The target is a Corynebacterium protein annotated as phosphoribosylamine--glycine ligase, possibly a single domain of it.

Target sequence: MSSVFTKIINGELPGRFIYRDDKVAAFLTIEPVAYGHTLVVPVEEVDKWTDIDQATWADMNDIAQQIGDGVIECFGSERAGYMIAGFEVPHAHIHIFPANDMSGYNLSTIMAADETDPAKMDDAAAKLRNFLGTDQNGYLP

The binder is a nanobody, numbered sequentially along its chain rather than by an antibody scheme.

Starting sequence: QVQLQESGGGLVQPGGSLRLSCAASGSISSLLAMGWYRQPPGKQREWVATILRDDGTNYADSVKGRFAISRDNAKNTVYLQMNDLKPEDTAVYYCNAMRLRGDSWGQGTQVTVSS

Predicted complex (target, then binder):
């Protein structure tokens, strides 16, 4: 049984990838707190972040930090939010999102999938890819 | 809790066609997608096709152009039209309902392609 994030990585479900390589993937969440809200995940399906291989964990956080710089630059937020919860999808994921105050950490402020504007989601992905230098699929040239 | 009922499997000659059906009931409003997987004899289960809530579709390379997934929203039923069947399509076919926290699976329906 594979997680929803594994299905996105394998192409069974669509994803707006920001970054990907053999160990790490990053893509926009479909239920963002703000446009640019990105999930950074290990390609290997690991439930709890405390069980991730240390080298992979380090790579994930390097990418998360770069995406954090990107969300501030691209969306003009005061900060980038960084959060791990992990109670819904059993595949470790770091939330990185534009944040101007503590409300970004309140999950009741998420936009449901039918509340998001697909054009704004596409634009957010394109801005972050351009910031990182990745292609439409999240790969570096 | 989603219940899935598959039907339409059987024995068919190479080059033939079958249509599989999967009726969904229960808490279906939370589904991200529905799809079909298959398990060939002696092999691991593999992905075949996905249909999204907006009717977007995607297929494994091995079935592109031969299989078509579709949905009848009035019946909460997903179909897999399988054309130009080959012996390597022989498998148990499973309907799958995809959610954020795990999947629901049907019991499977056997498809056998043999002369």
């Amino acid at each position: 049984m594979s997680s929803v994030f594994t299905k996105i990585i394998n192409g069974e479900l669509p994803g707006r990838f920001i970054y990907r390589d053999d160990k790490v993937a990053a893509f926009l969440t479909i239920e963002p707190v703000a446009y640019g809200h990105t999930l950074v995940v290990p390609v290997e399906e690991v439930d709890k972040w405390t069980d991730i291989d240390q080298a992979t964990w380090a790579d994930m956080n390097d990418i998360a930090q770069q995406i954090g710089d990107g969300v501030i630059e691209c969306f003009g937020s005061e900060r980038a939010g960084y959060m791990i919860a992990g109670f819904e999808v059993p595949h470790a994921h770091i939330h990185i999102f534009p944040a101007n105050d503590m409300s970004g950490y309140n999950l009741s402020t998420i936009m449901a999938a039918d509340e998001t504007d697909p054009a704004k989601m596409d634009d957010a992905a394109a801005k972050l890819r351009n910031f990182l230098g990745t292609d439409q699929n999240g790969y570096l040239p | 809790q989603v219940q899935l009922q598959e039907s339409g499997g059987g024995l068919v000659q190479p080059g033939g066609s079958l249509r599989l059906s999967c009726a969904a009931s229960g808490s279906i409003s939370s589904l991200l997608a529905m799809g079909w997987y298959r398990q060939p004899p002696g092999k691991q289960r593999e992905w075949v096709a996905t249909i999204l809530r907006d009717d977007g579709t995607n297929y494994a390379d091995s079935v592109k152009g031969r299989f078509a997934i579709s949905r009848d929203n009035a019946k909460n039923t997903v179909y897999l039209q399988m054309n130009d069947l080959k012996p390597e399509d022989t498998a148990v076919y499973y309907c799958n309902a995809m959610r954020l926290r795990g999947d629901s699976w049907g019991q499977g329906t056997q498809v056998t392609v043999s002369s």

The site on the target combines helical residues V4 and K7 with loop residues M1, S2, G11 to P14, E31 and F87 to P90. All structures here are computed, and each outcome reflects how a predicted interface is rated, with nothing measured. Each variant is compared with the parent sequence, the best design up to that point. Swaps always refer to the nanobody.

## Variant 1

L52F+M98F+R101G is expected to reduce affinity sharply. In the parent sequence, L52 rests against target P14, M98 lies against target K7 and L13, and R101 hydrogen bonds to the backbone of target F87. The variant cannot be placed reliably, and no single swap can be blamed.

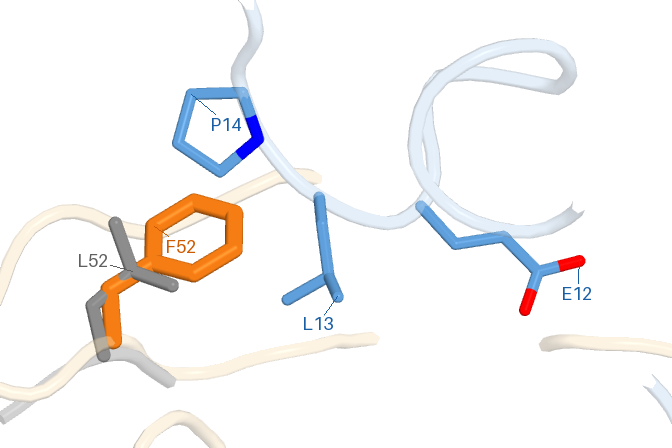
L52F is overlaid on the earlier pose near target E12, L13 and P14, with the old side chain gray, the new one orange and target residues blue. In every panel, a dashed line is a polar contact in that particular model; only those that persist from model to model count as bonds in the text.

## Variant 2

L100E is expected to reduce affinity. The CDR3 leucine touches target V4, E88 and V89. With glutamate, the pose shifts: E100 hydrogen bonds to target T29 and the I30 backbone but sits near the negative E31. Binder R101 gains a salt bridge to target E88, while binder Y37 loses its hold on target E12. Charge repulsion plausibly contributes to the setback.

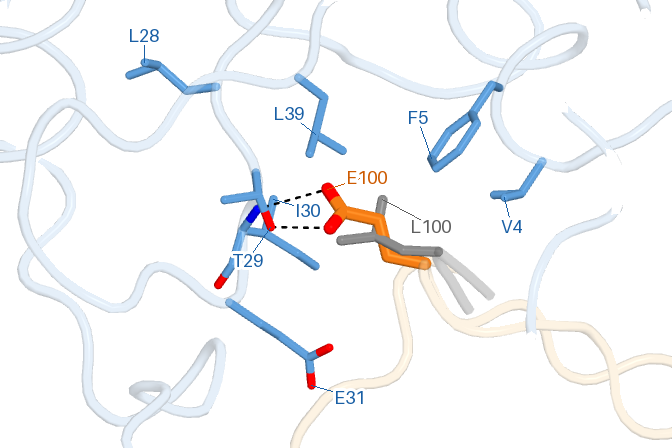
L100E is shown with the old binder overlaid on the new pose, near target V4, T29, I30 and E31.

## Variant 3

For A33Y+T50H+L52K, the prediction is a large drop in affinity. Originally, A33 grazes target L13, T50 hydrogen bonds to the backbone of target E12, and L52 meets target P14. The larger side chains may crowd this loop, but no dependable pose emerges to confirm it.

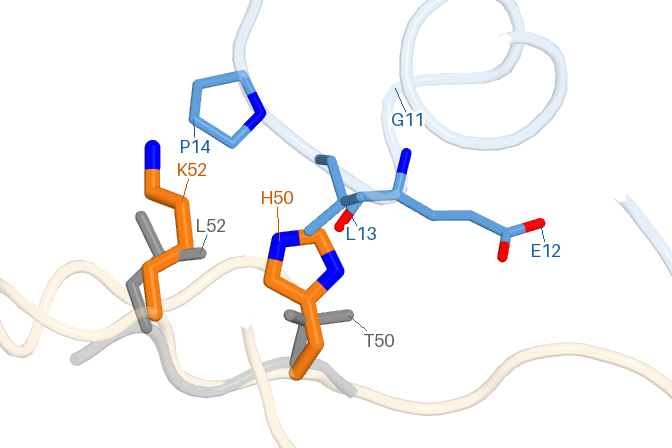
L52K and T50H are overlaid on the earlier pose beside target G11 to P14.

## Variant 4

L52F alone is expected to reduce affinity, and it leaves the binding mode uncertain. Both side chains are hydrophobic, so shape may be the issue: leucine in CDR2 could fit target P14 better than a rigid aromatic ring does.

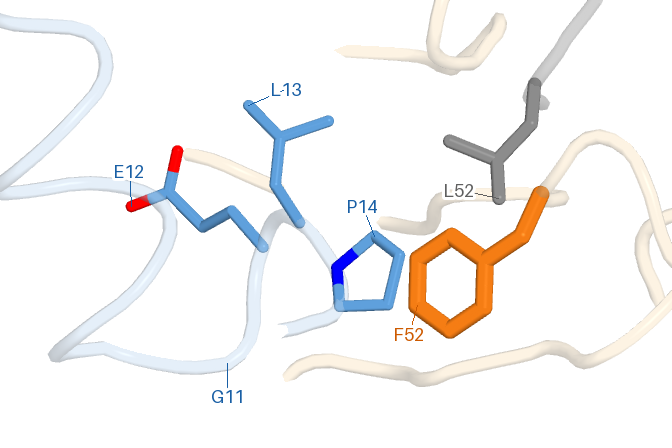
L52F is shown beside target G11 to P14.

## Variant 5

N58D+R99V+G102W is expected to reduce affinity greatly. Before the swaps, N58 hydrogen bonds to the backbone of target G11, while R99 and G102 only brush target V4 and M1, respectively. The new complex is too uncertain to reveal which change matters.

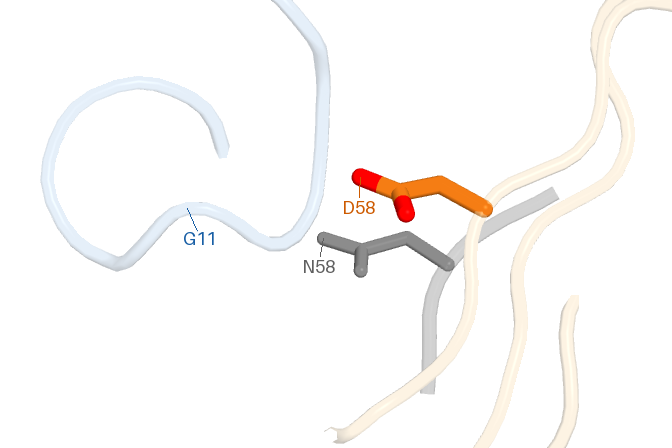
N58D is shown near target G11.

## Variant 6

L100R is expected to enhance affinity. Arginine gives up leucine's contact with target V4, stays against V89 and adds a salt bridge to E31. Its hydrocarbon stem can still pack while its positive tip reaches the acid, which also fits the result with glutamate here. This variant becomes the parent sequence.

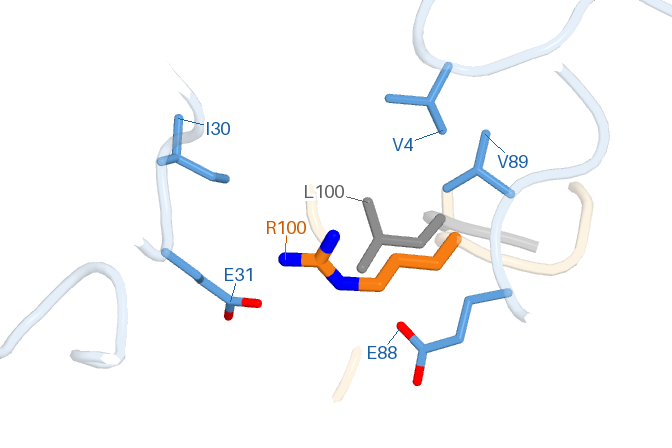
L100R is shown among target V4, I30, E31, E88 and V89.

## Variant 7

With L32I+N96L+R99N, predicted affinity rises. Position 32 in CDR1 loosens its contact with target V4, position 96 goes from no steady contact to skimming target K7, and position 99 remains marginal beside V4. These contacts do not explain the gain, and no swap can claim it alone. All three are carried forward.

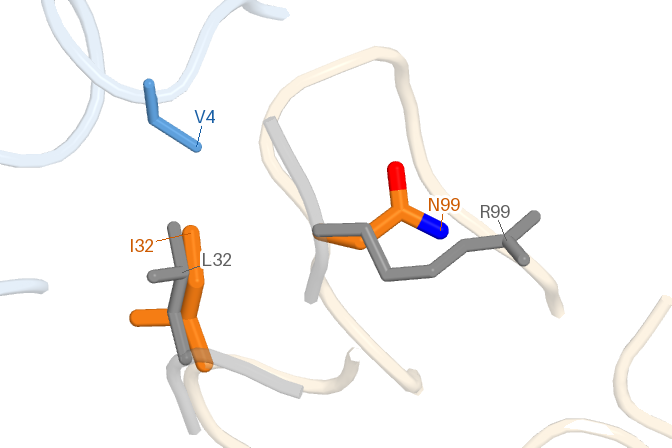
L32I and R99N are shown near target V4.

## Variant 8

T50V+R100S+D103G is expected to reduce affinity severely. The swaps remove the T50 hydroxyl beside the target E12 backbone, along with the charges that pair R100 with target E31 and D103 with target K7. No credible pose remains, perhaps because several polar anchors disappear together.

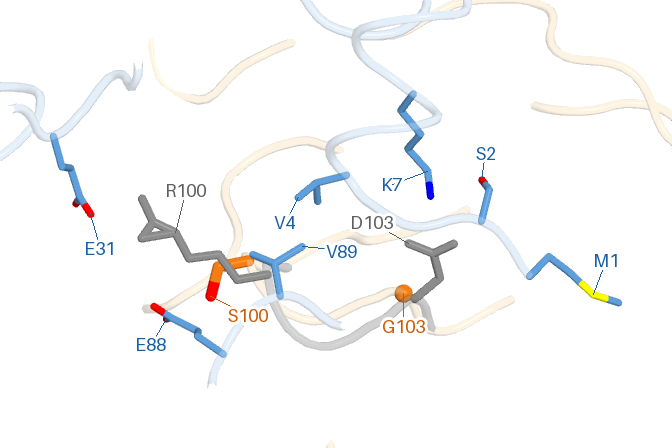
R100S and D103G are overlaid on the earlier pose near target K7, E31, E88 and V89.

## Variant 9

A steep fall in affinity is predicted for T50D. Threonine in CDR2 hydrogen bonds to the backbone of target E12, whereas the aspartate variant has no trustworthy placement. A negative charge so near that glutamate is a likely cause.

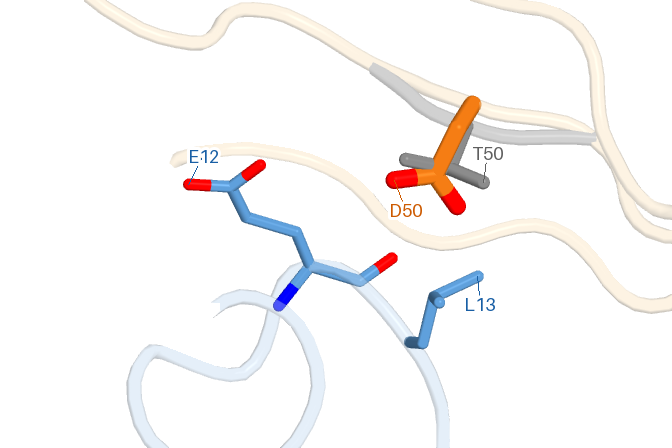
T50D is overlaid on the earlier pose beside target E12 and L13.

## Variant 10

L96K+R101H+D103Q is expected to reduce affinity markedly. In the parent sequence, L96 borders target K7, D103 forms a salt bridge with that lysine, and R101 touches target E88 while bonding to the F87 backbone. Adding a positive charge near K7 while neutralizing its partner looks unfavorable, but the pose is unresolved and the effects cannot be separated.

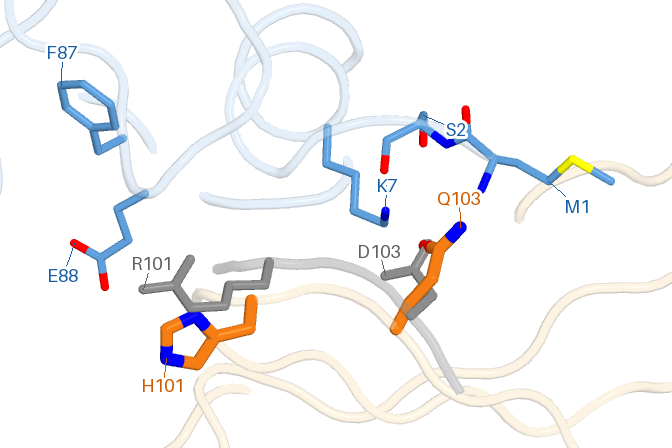
D103Q and R101H are overlaid on the earlier pose near target K7, F87 and E88.

## Variant 11

R100K is expected to leave affinity essentially unchanged. Lysine keeps the salt bridge to target E31 and the contact with V89, and also pairs with E88. Either long, positive side chain seems to serve. The parent sequence retains arginine.

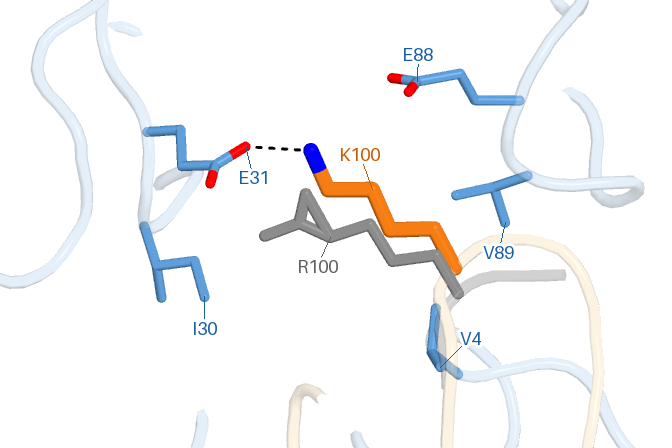
R100K is shown among target V4, I30, E31, E88 and V89.

## Variant 12

R100H is expected to reduce affinity substantially. Histidine still touches target E88 but loses both the E31 salt bridge and the V89 contact. Shorter and mostly uncharged at neutral pH, it apparently supplies neither arginine's charge pairing nor leucine's hydrophobic fit.

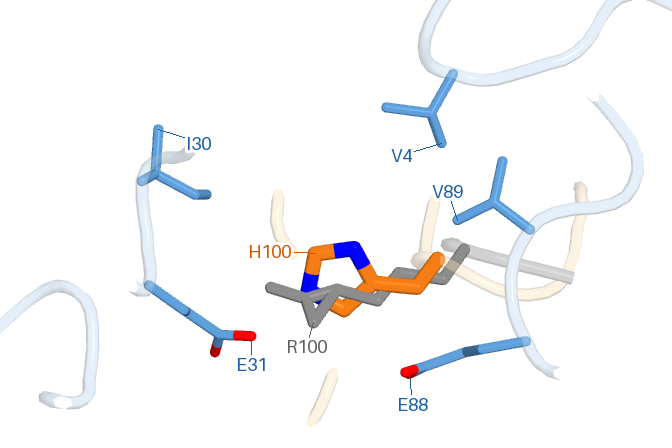
R100H is shown among target V4, I30, E31, E88 and V89.

## Variant 13

A33M brings a large predicted loss of affinity. Methionine presses against target L13, which alanine hardly reaches. Binder M98, however, loses L13 and now meets target V4, as does binder I32. The added bulk in CDR1 seems to displace a useful neighbor.

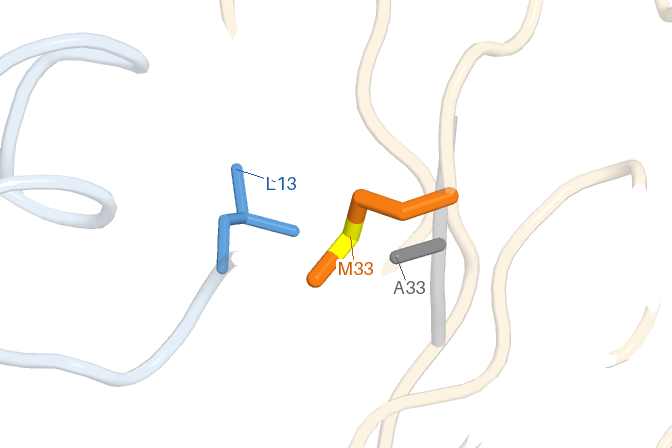
A33M is shown beside target L13.

## Variant 14

M98Y is expected to reduce affinity considerably. Tyrosine preserves methionine's contacts with target K7 and L13 and adds packing and a hydrogen bond with E12. Binder I32 and Y37 also gain contacts, so the loss has no obvious explanation there. A flexible chain may simply fit better than a ring.

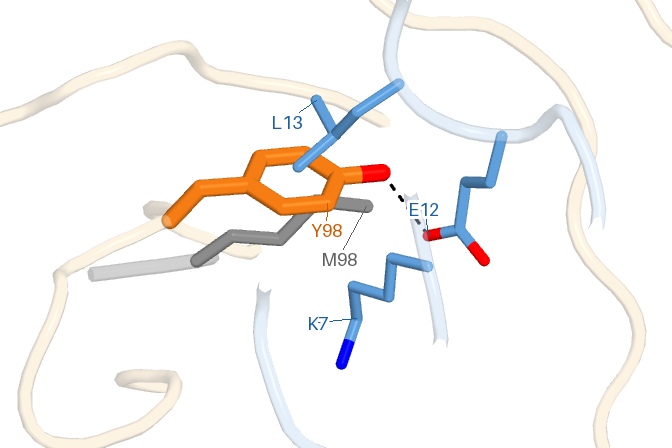
M98Y is shown beside target K7, E12 and L13.

## Variant 15

With M98E, affinity is predicted to fall a long way. Methionine's packing against target K7 and L13 gives way to an undetermined pose. Although glutamate could in principle pair with the lysine, this CDR3 position appears to need a nonpolar side chain.

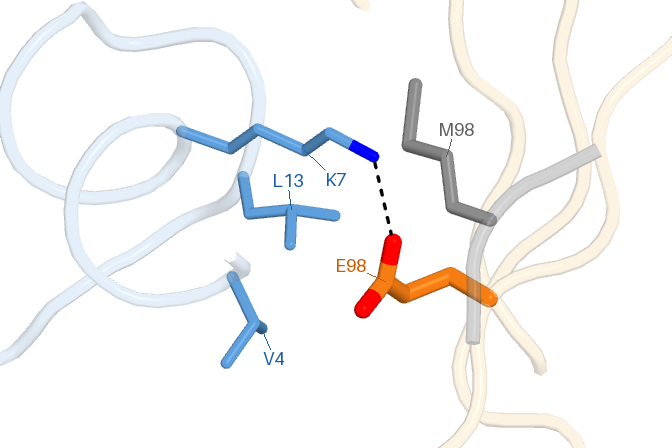
M98E is shown near target V4, K7 and L13.

## Variant 16

N58L is expected to enhance affinity. The CDR2 asparagine's hydrogen bond to the target G11 backbone is replaced by light contact along G11 to P14. That bond is evidently dispensable in the model. Leucine may be easier to strip of water, though such faint contacts leave the reason open. This variant becomes the parent sequence.

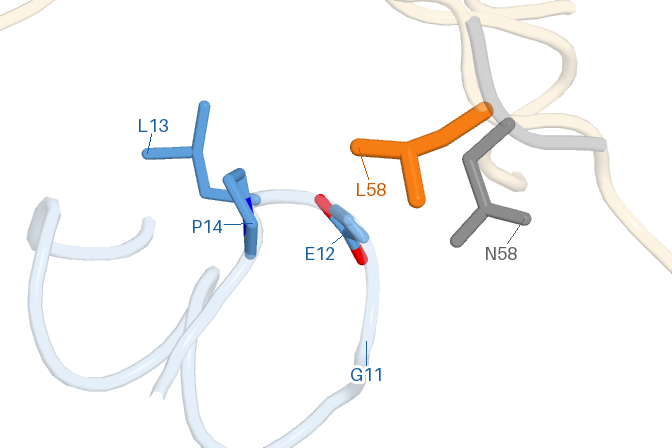
N58L is shown alongside target G11 to P14.

## Variant 17

L96K on its own is expected to reduce affinity strongly. Where leucine just reaches target K7, lysine sets one positive charge beside another. The likely repulsion seems to outweigh new contacts from binder Y37, L58 and R101 to target E12, P14 and E88, respectively.

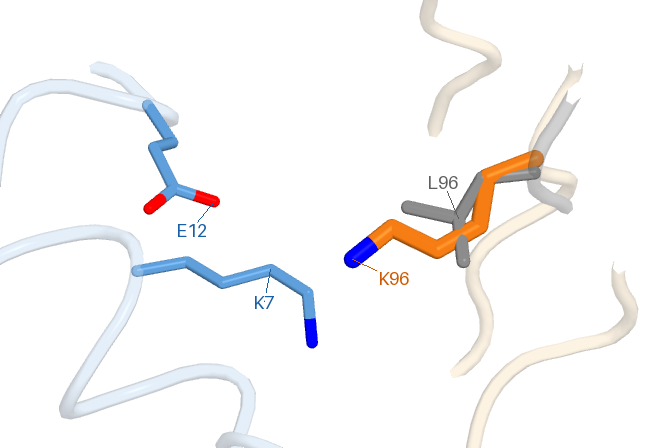
L96K is shown near target K7 and E12.

## Variant 18

T50H is expected to reduce affinity. Histidine keeps the hydrogen bond to the target E12 backbone and adds contact with K7 and E12, while binder L58 settles against target P14. The contacts do not account for the decline, though the ring may be too bulky here.

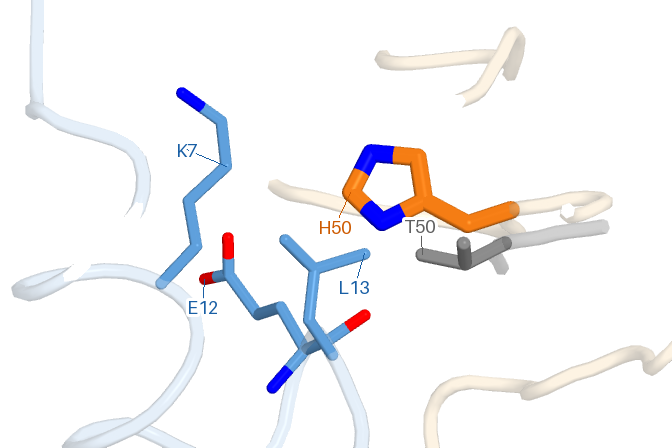
T50H is shown beside target K7, E12 and L13.

## What the predictions favor

The best design is variant 16, carrying L32I+N58L+N96L+R99N+L100R. Its interface is confidently modelled, and its predicted affinity is far above that of the start.

Final sequence: QVQLQESGGGLVQPGGSLRLSCAASGSISSLIAMGWYRQPPGKQREWVATILRDDGTLYADSVKGRFAISRDNAKNTVYLQMNDLKPEDTAVYYCLAMNRRGDSWGQGTQVTVSS

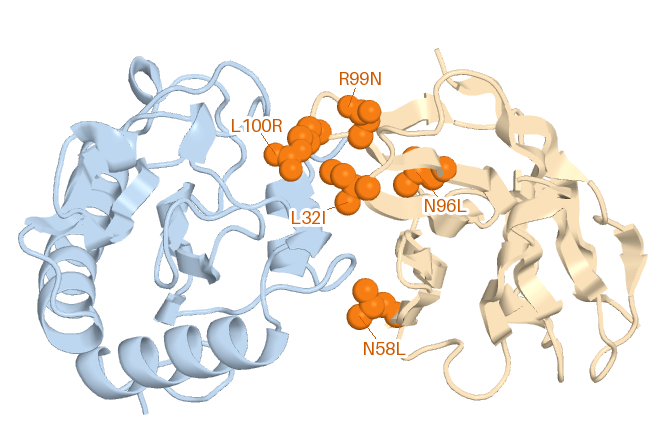
The final complex shows the target in pale blue and the binder in pale orange, with side chains that differ from the start as orange spheres.

The predictions favor a long, positive side chain at binder position 100, arginine or lysine, pairing with target E31 and E88 and lying against V89. Nearby, binder R101 bonds to the target F87 backbone and binder D103 pairs with target K7, though neither is tested alone.

The target's G11 to P14 loop is held by framework and CDR residues together. Binder Y37 hydrogen bonds to E12, W47 rests against it, and the small, neutral T50 bonds to its backbone. Nonpolar, nonaromatic side chains suit the rest: binder M98 against target K7 and L13, L52 against P14, and L58 at the loop's edge. Framework W105 adds contact with target M1.

The predictions argue against acids at binder positions 50, 98 and 100, lysine at 96, extra bulk at 33, and the rings tried at 50, 52, 98 and 100. Across this site, matching charge and preserving fit appear to matter more than adding contacts.